# Side-chain replacements in a minibinder against a MerR family regulator

The target is a MerR family transcriptional regulator from Pseudomonadota, or possibly one domain of it. Its site is a mostly helical patch of hydrophobic side chains bordered by charged ones, largely acidic.

Target sequence: MNHEQDVQLSFNEIVHACGDDADWVVRIIEEEIISVSGSPQQASFSGFQLARIRRARRISRDFEASAPATALILELLDELESLRKSQTSGF

Starting minibinder, 66 residues: MTRLERIRAYDRRLRAQFKPLLVPYSDSGSTDALDDGELRRLMSLLRQYGAADRARDATEAAERAQ

Predicted complex (target, then binder):
């Protein structure tokens, strides 16, 4: 088992890591790219969740994509990466 | 076919067009892996997705209210 990192980050720390764009962070969480209990402003976030949000931020900037479009791209990238791990792949 | 089913079918077709264009990006993590034509096509598909997404959400909300 790899080393587990138990990081608890506040909403404000997530926003800071995302260029202080709180509105965008709320919108991307609303697309359910990560599981959040209760409101985002009161939630605790793991390092894994931060990494996924930062990946979403990069995608949003790379493609000039809205939050819904960014979530779609993330979902499709997950599918492509999963298919790459299998023997047969429909690119 | 219901309106929602037609919207979902259109969404599936758009996703199928997205996947081949995203392969170089999934391998590299950079849009530099796509040429200008591929990137323009992907951006065009993203615009179409926005319209389909709004239509789907409105239809699902209406059906839940039933």

All structures and binding outcomes here are computed predictions, not measurements.

At the start, binder helix 1 lies along target L72, L76 and L80, while helix 2 covers target F63, P68 and A69. Replacements always refer to the binder, and each round is compared with the template, meaning the best design so far.

1. D53S is predicted to be neutral. The aspartate, on helix 2, only grazes target P68, and serine makes no lasting contact, so little changes and the template stays.

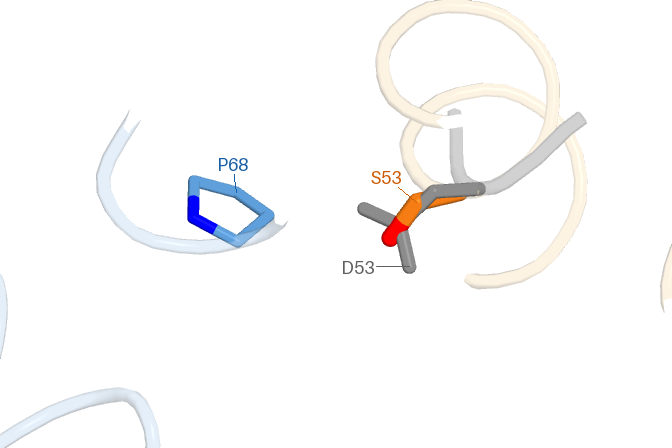
D53S beside target P68, with the old side chain in gray, the new one in orange and target residues in blue. These views use one predicted model apiece and draw its polar contacts as dashes; only those that persist from model to model count as bonds in the text.

2. L46F scores level with the template and is not kept. Leucine on helix 2 rests against target A69 and I73, whereas phenylalanine meets F63 and I73. Binder L34 also reaches target F63, while binder Y25 loses its packing against target D62. The gains and losses may simply cancel.

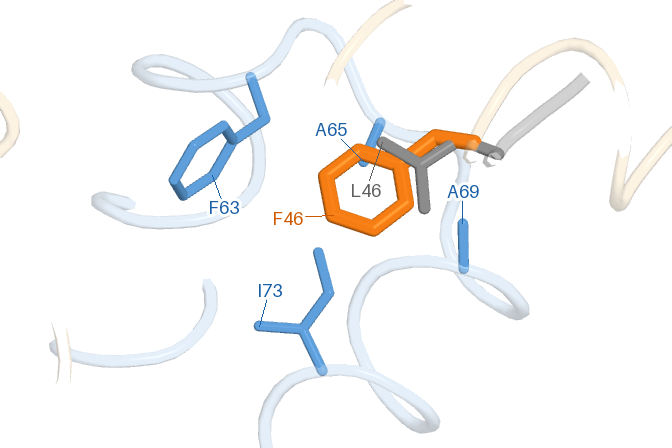
L46F with target F63, A65, A69 and I73.

3. Y25H is inferior by the score. The helix 1 tyrosine nestles among target I59, D62, F63 and L77 and hydrogen-bonds to D62. The variant cannot be placed reliably on the target, perhaps because histidine is too short and polar to do both jobs.

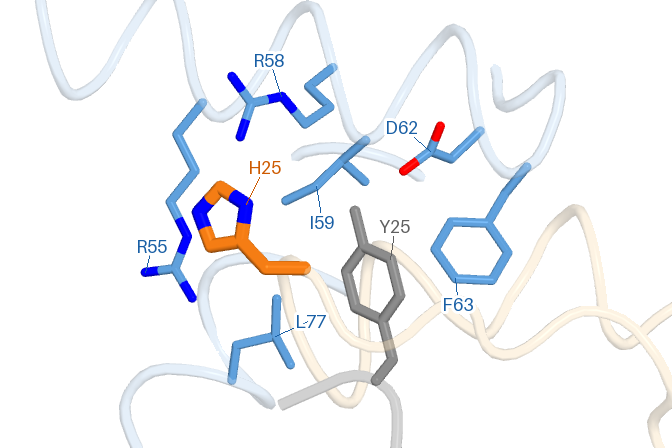
Y25H laid onto the template's pose, with target R55, R58, I59, D62, F63 and L77.

4. For S26E the prediction is neutral, and serine stays. Near the end of helix 1, it touches target L80 and hydrogen-bonds to R84. Glutamate spreads across target L77, L80 and E81 and forms a salt bridge with R84. However, it sits near the like charge of E81, and binder D27 loses its own bridge to R84, which plausibly offsets the gain.

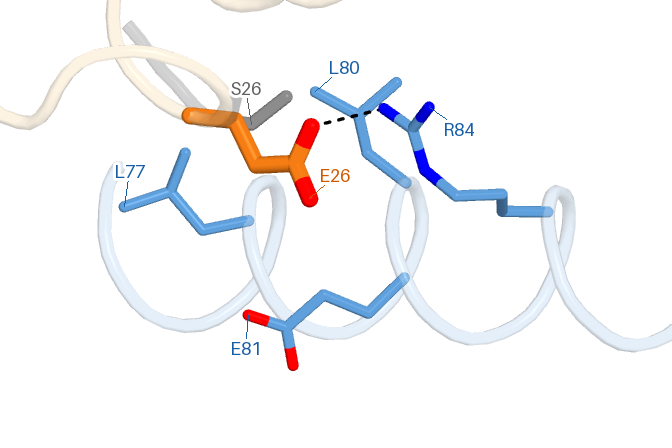
S26E with target L77, L80, E81 and R84.

5. Y49V leaves the score about where it was and is set aside. The helix 2 tyrosine covers target P68, A69 and L72, and valine retains the last two. Binder D53 picks up target P68, while binder M43 lets go of target E64. A large ring appears dispensable here.

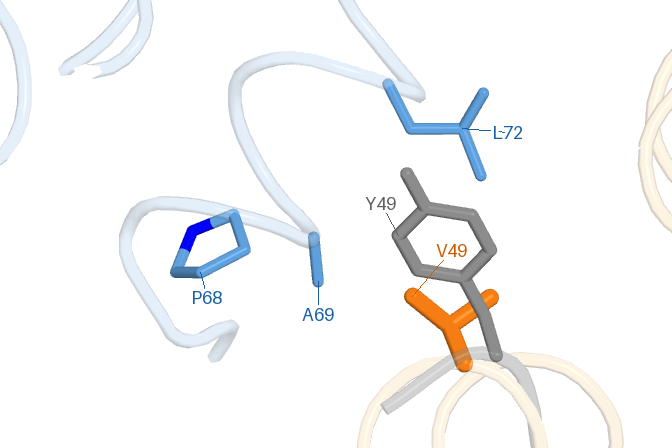
Y49V with target P68, A69 and L72.

6. F18R is predicted to be deleterious. Phenylalanine on helix 1 lies against target L72 and L76, and with arginine no dependable binding mode emerges. The likely cost is placing a charge against leucines, which cannot compensate it for lost water.

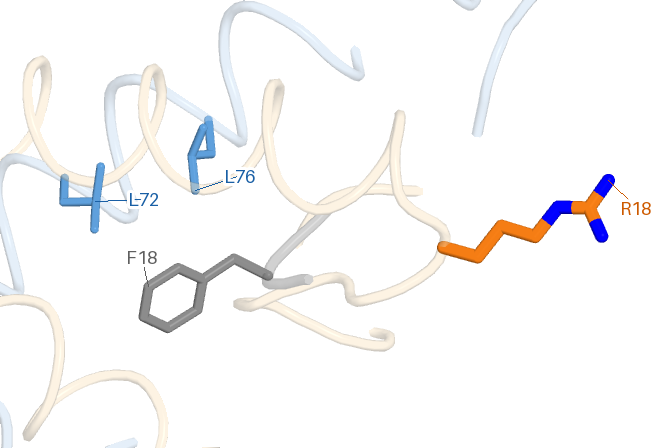
F18R superimposed on the template's pose, with target L72 and L76.

7. R15K + G29D + L42F is neutral by the score, so none is carried forward. On helix 1, lysine keeps the arginine's contact with target L72 but loses the salt bridge to E75. In the loop, aspartate pairs with target R55 and R58, where glycine made little contact. On helix 2, phenylalanine adds target I73 to the leucine's contact with F63. The individual effects cannot be separated.

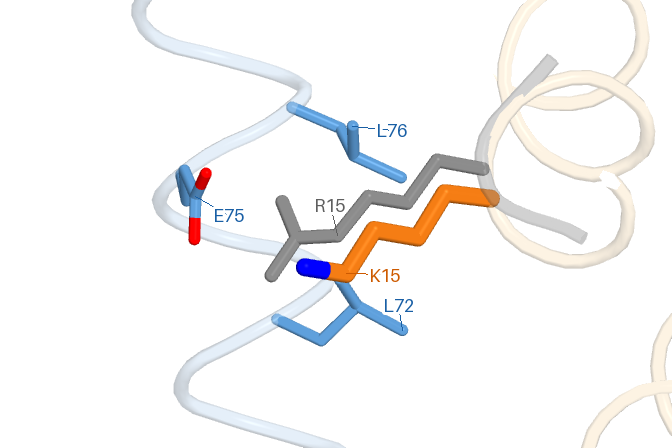
R15K with target L72, E75 and L76.

8. Y25L scores as inferior to the template and yields no trustworthy pose. Leucine is hydrophobic, but lacks the tyrosine's broad ring against target I59, F63 and L77 and its hydroxyl for D62. Together with the histidine result, this suggests that neither a ring nor hydrophobicity alone is enough.

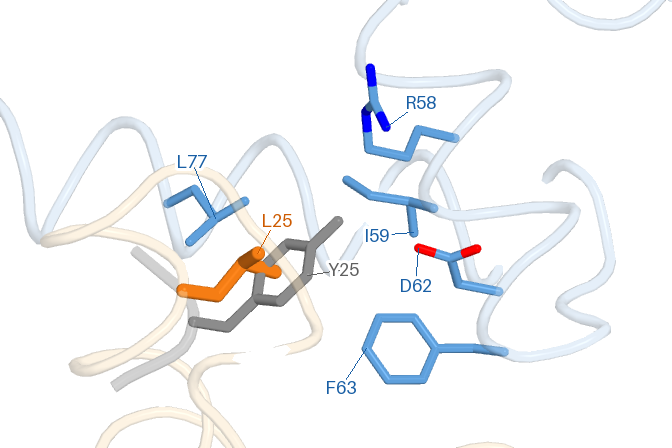
Y25L with target R58, I59, D62, F63 and L77.

9. F18I is far superior by the score and becomes the template. Isoleucine keeps target L76 and gives up L72. Elsewhere, binder K19 gains target L80, binder Y25 loses packing against target D62, and binder D53 settles against target P68, close to the like charge of target E31. These contacts do not readily explain so large a gain. Possibly a compact, still hydrophobic side chain lets the helices seat better.

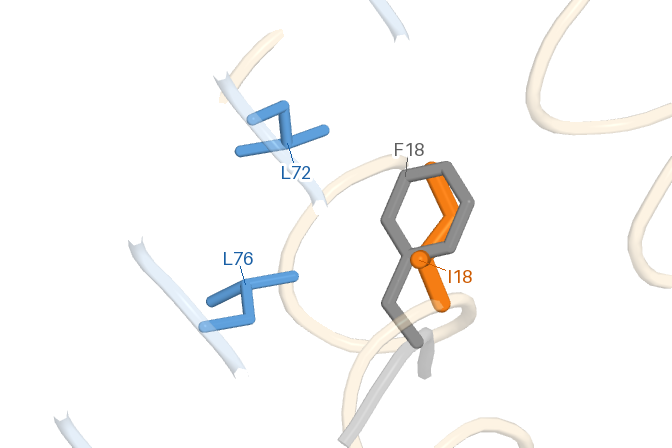
F18I with target L72 and L76.

10. S26Y is predicted to make no real difference, and the template stands. Tyrosine trades the serine's hydrogen bond to target R84 for packing across L77, L80, E81 and R84. As with glutamate, covering more surface here brings no evident reward.

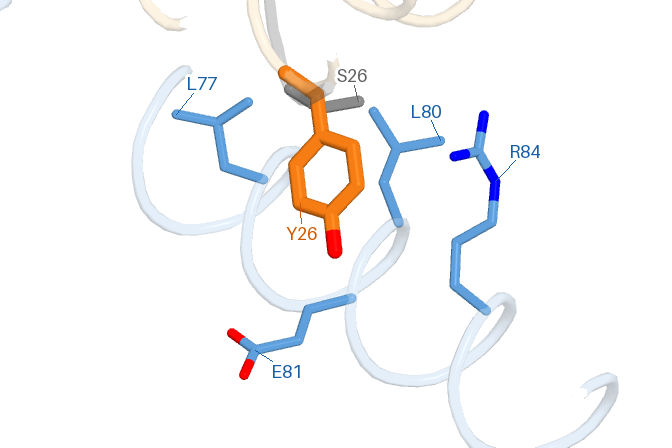
S26Y with target L77, L80, E81 and R84.

11. D53S, now on the template carrying I18, is predicted to be beneficial and is kept. Serine preserves the contact with target P68 while removing a negative charge beside target E31. Relief of repulsion would also account for the neutral result in round 1, where the two acids were not in close contact. The value of a replacement can depend on its background.

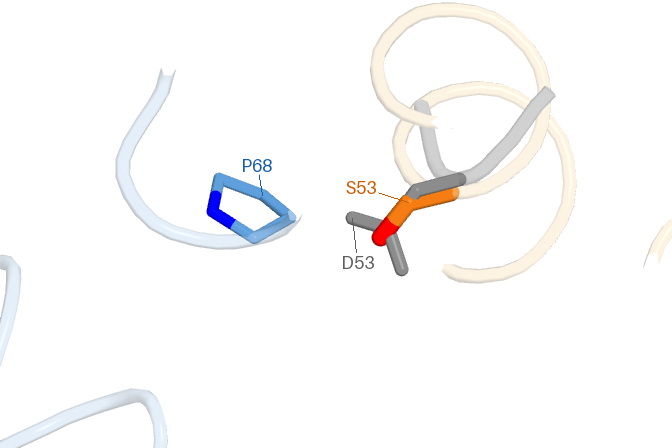
D53S with target P68.

12. S26A + M43K + Q48R comes out even by the score and is not adopted. Alanine holds target L80 but drops the hydrogen bond to R84. On helix 2, methionine touches target F63 and E64, and lysine keeps the first while forming a salt bridge with the second. Neither residue at binder position 48 engages the target steadily. One polar interaction may be making up for another.

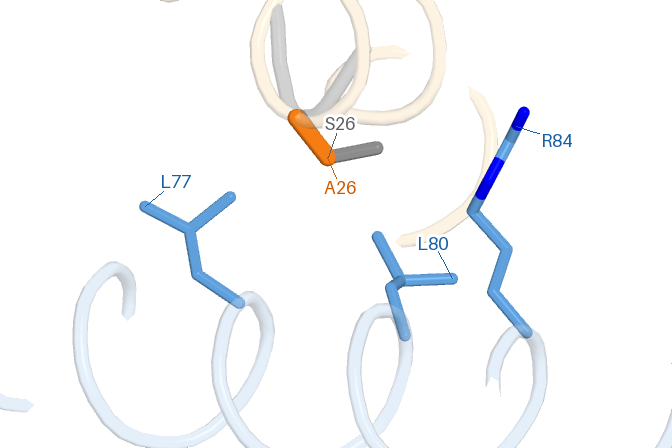
S26A with target L77, L80 and R84.

13. L22Q is predicted to be strongly deleterious. This helix 1 leucine sits against target I73 and L76, in the middle of the hydrophobic patch, and the variant has no reliable placement. Glutamine is similar in size, so burial of an unpartnered amide is the probable penalty.

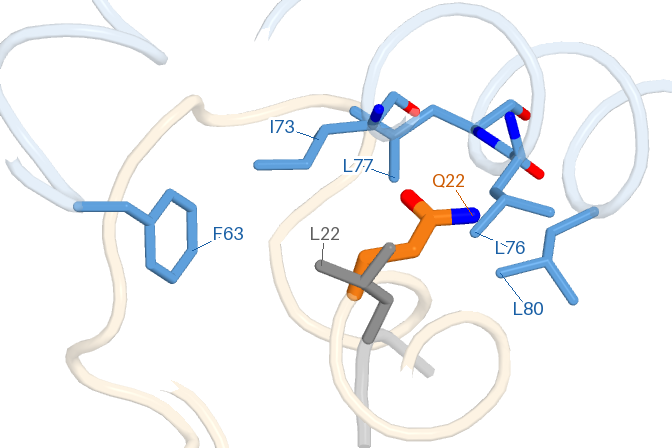
L22Q laid onto the template's pose, with target F63, I73, L76, L77 and L80.

14. With D27A the score is essentially unchanged, as is the choice of template. The aspartate at the end of helix 1 forms a salt bridge with target R84, which alanine merely brushes. That bridge seems worth little, as is common for ion pairs near solvent.

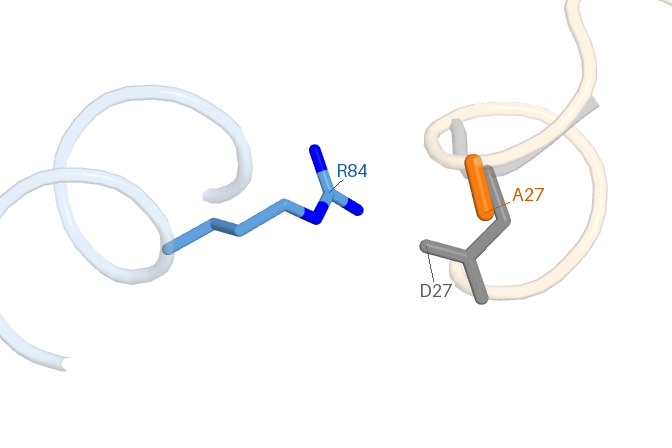
D27A with target R84.

15. I18E is far inferior by the score. Isoleucine leans on target L76, whereas the glutamate variant finds no convincing pose. Both a positive and a negative residue have now fared poorly here, which points to a need for nonpolar character.

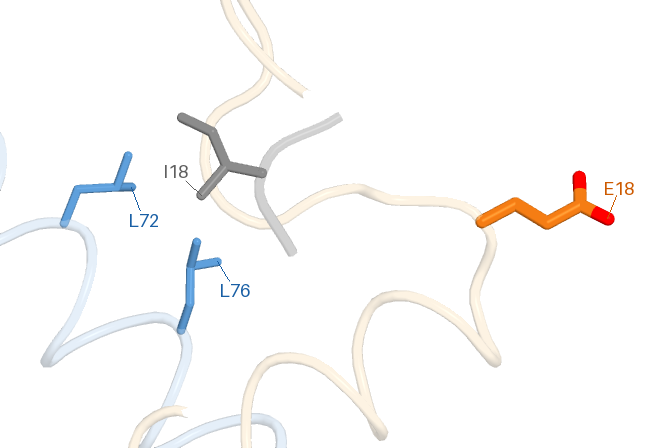
I18E superimposed on the template's pose, with target L72 and L76.

16. V23I is predicted to be neutral, so valine remains. Both side chains reach from helix 1 to target L80, and the extra carbon finds no new partner.

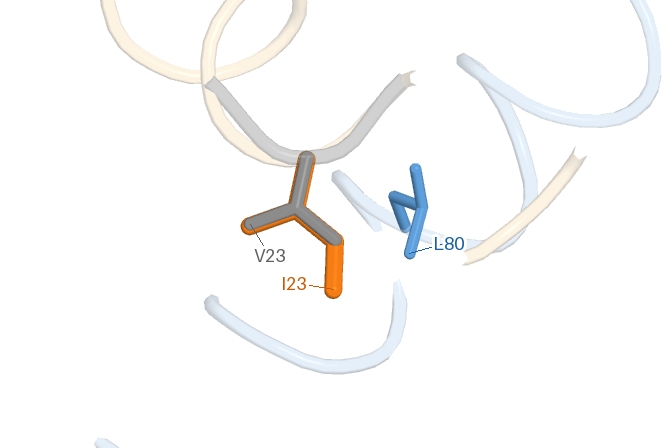
V23I with target L80.

17. D27R + R54A + D57K is superior by the score, and all three enter the template. Arginine turns the salt bridge with target R84 into a close approach of like charges. On helix 2, position 54 has no stable target contact before or after, while position 57 goes from none to a salt bridge with target E31. That bridge is a plausible contributor, consistent with round 11, but no variant isolates it.

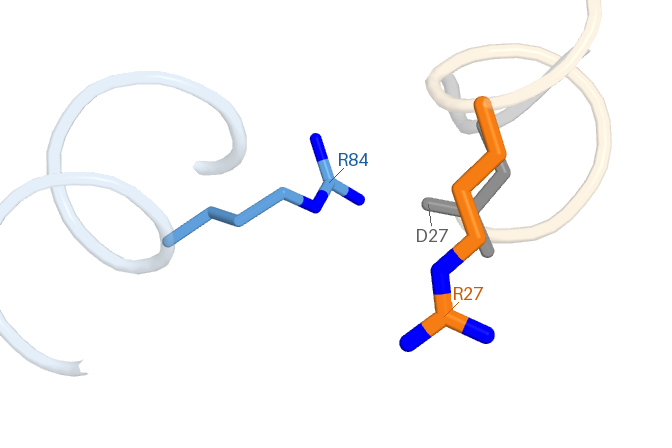
D27R with target R84.

The best design overall carries F18I + D27R + D53S + R54A + D57K. It is far superior to the start by the score, and its interface is predicted with confidence.

Final sequence: MTRLERIRAYDRRLRAQIKPLLVPYSRSGSTDALDDGELRRLMSLLRQYGAASAARKATEAAERAQ

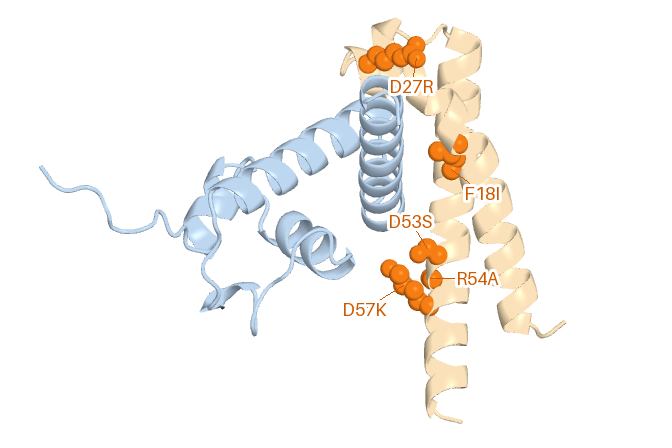
The final complex, with the target in pale blue, the binder in pale orange and side chains that differ from the start as orange spheres.

The predictions favor a binder anchored by positions 18, 22 and 25 of helix 1. Position 18 does best with a compact hydrophobe against target L76, isoleucine ranking well above phenylalanine. Position 22 favors nonpolar leucine against target I73 and L76. Position 25 favors tyrosine, which fits among target I59, F63 and L77 while hydrogen-bonding to D62. Helix 2 completes the hydrophobic face over target F63, A69 and I73, and tolerates the changes of size tried at binder positions 46 and 49.

At the rim, the predictions favor a small neutral residue at binder position 53 and possibly a positive one at 57, both near target E31. Binder positions 23, 26 and 27 are permissive, and extra contacts from position 26 bring no predicted benefit. The choices they disfavor are a charge at binder position 18, a polar residue at 22, histidine or leucine at 25, and an acid held close to target E31.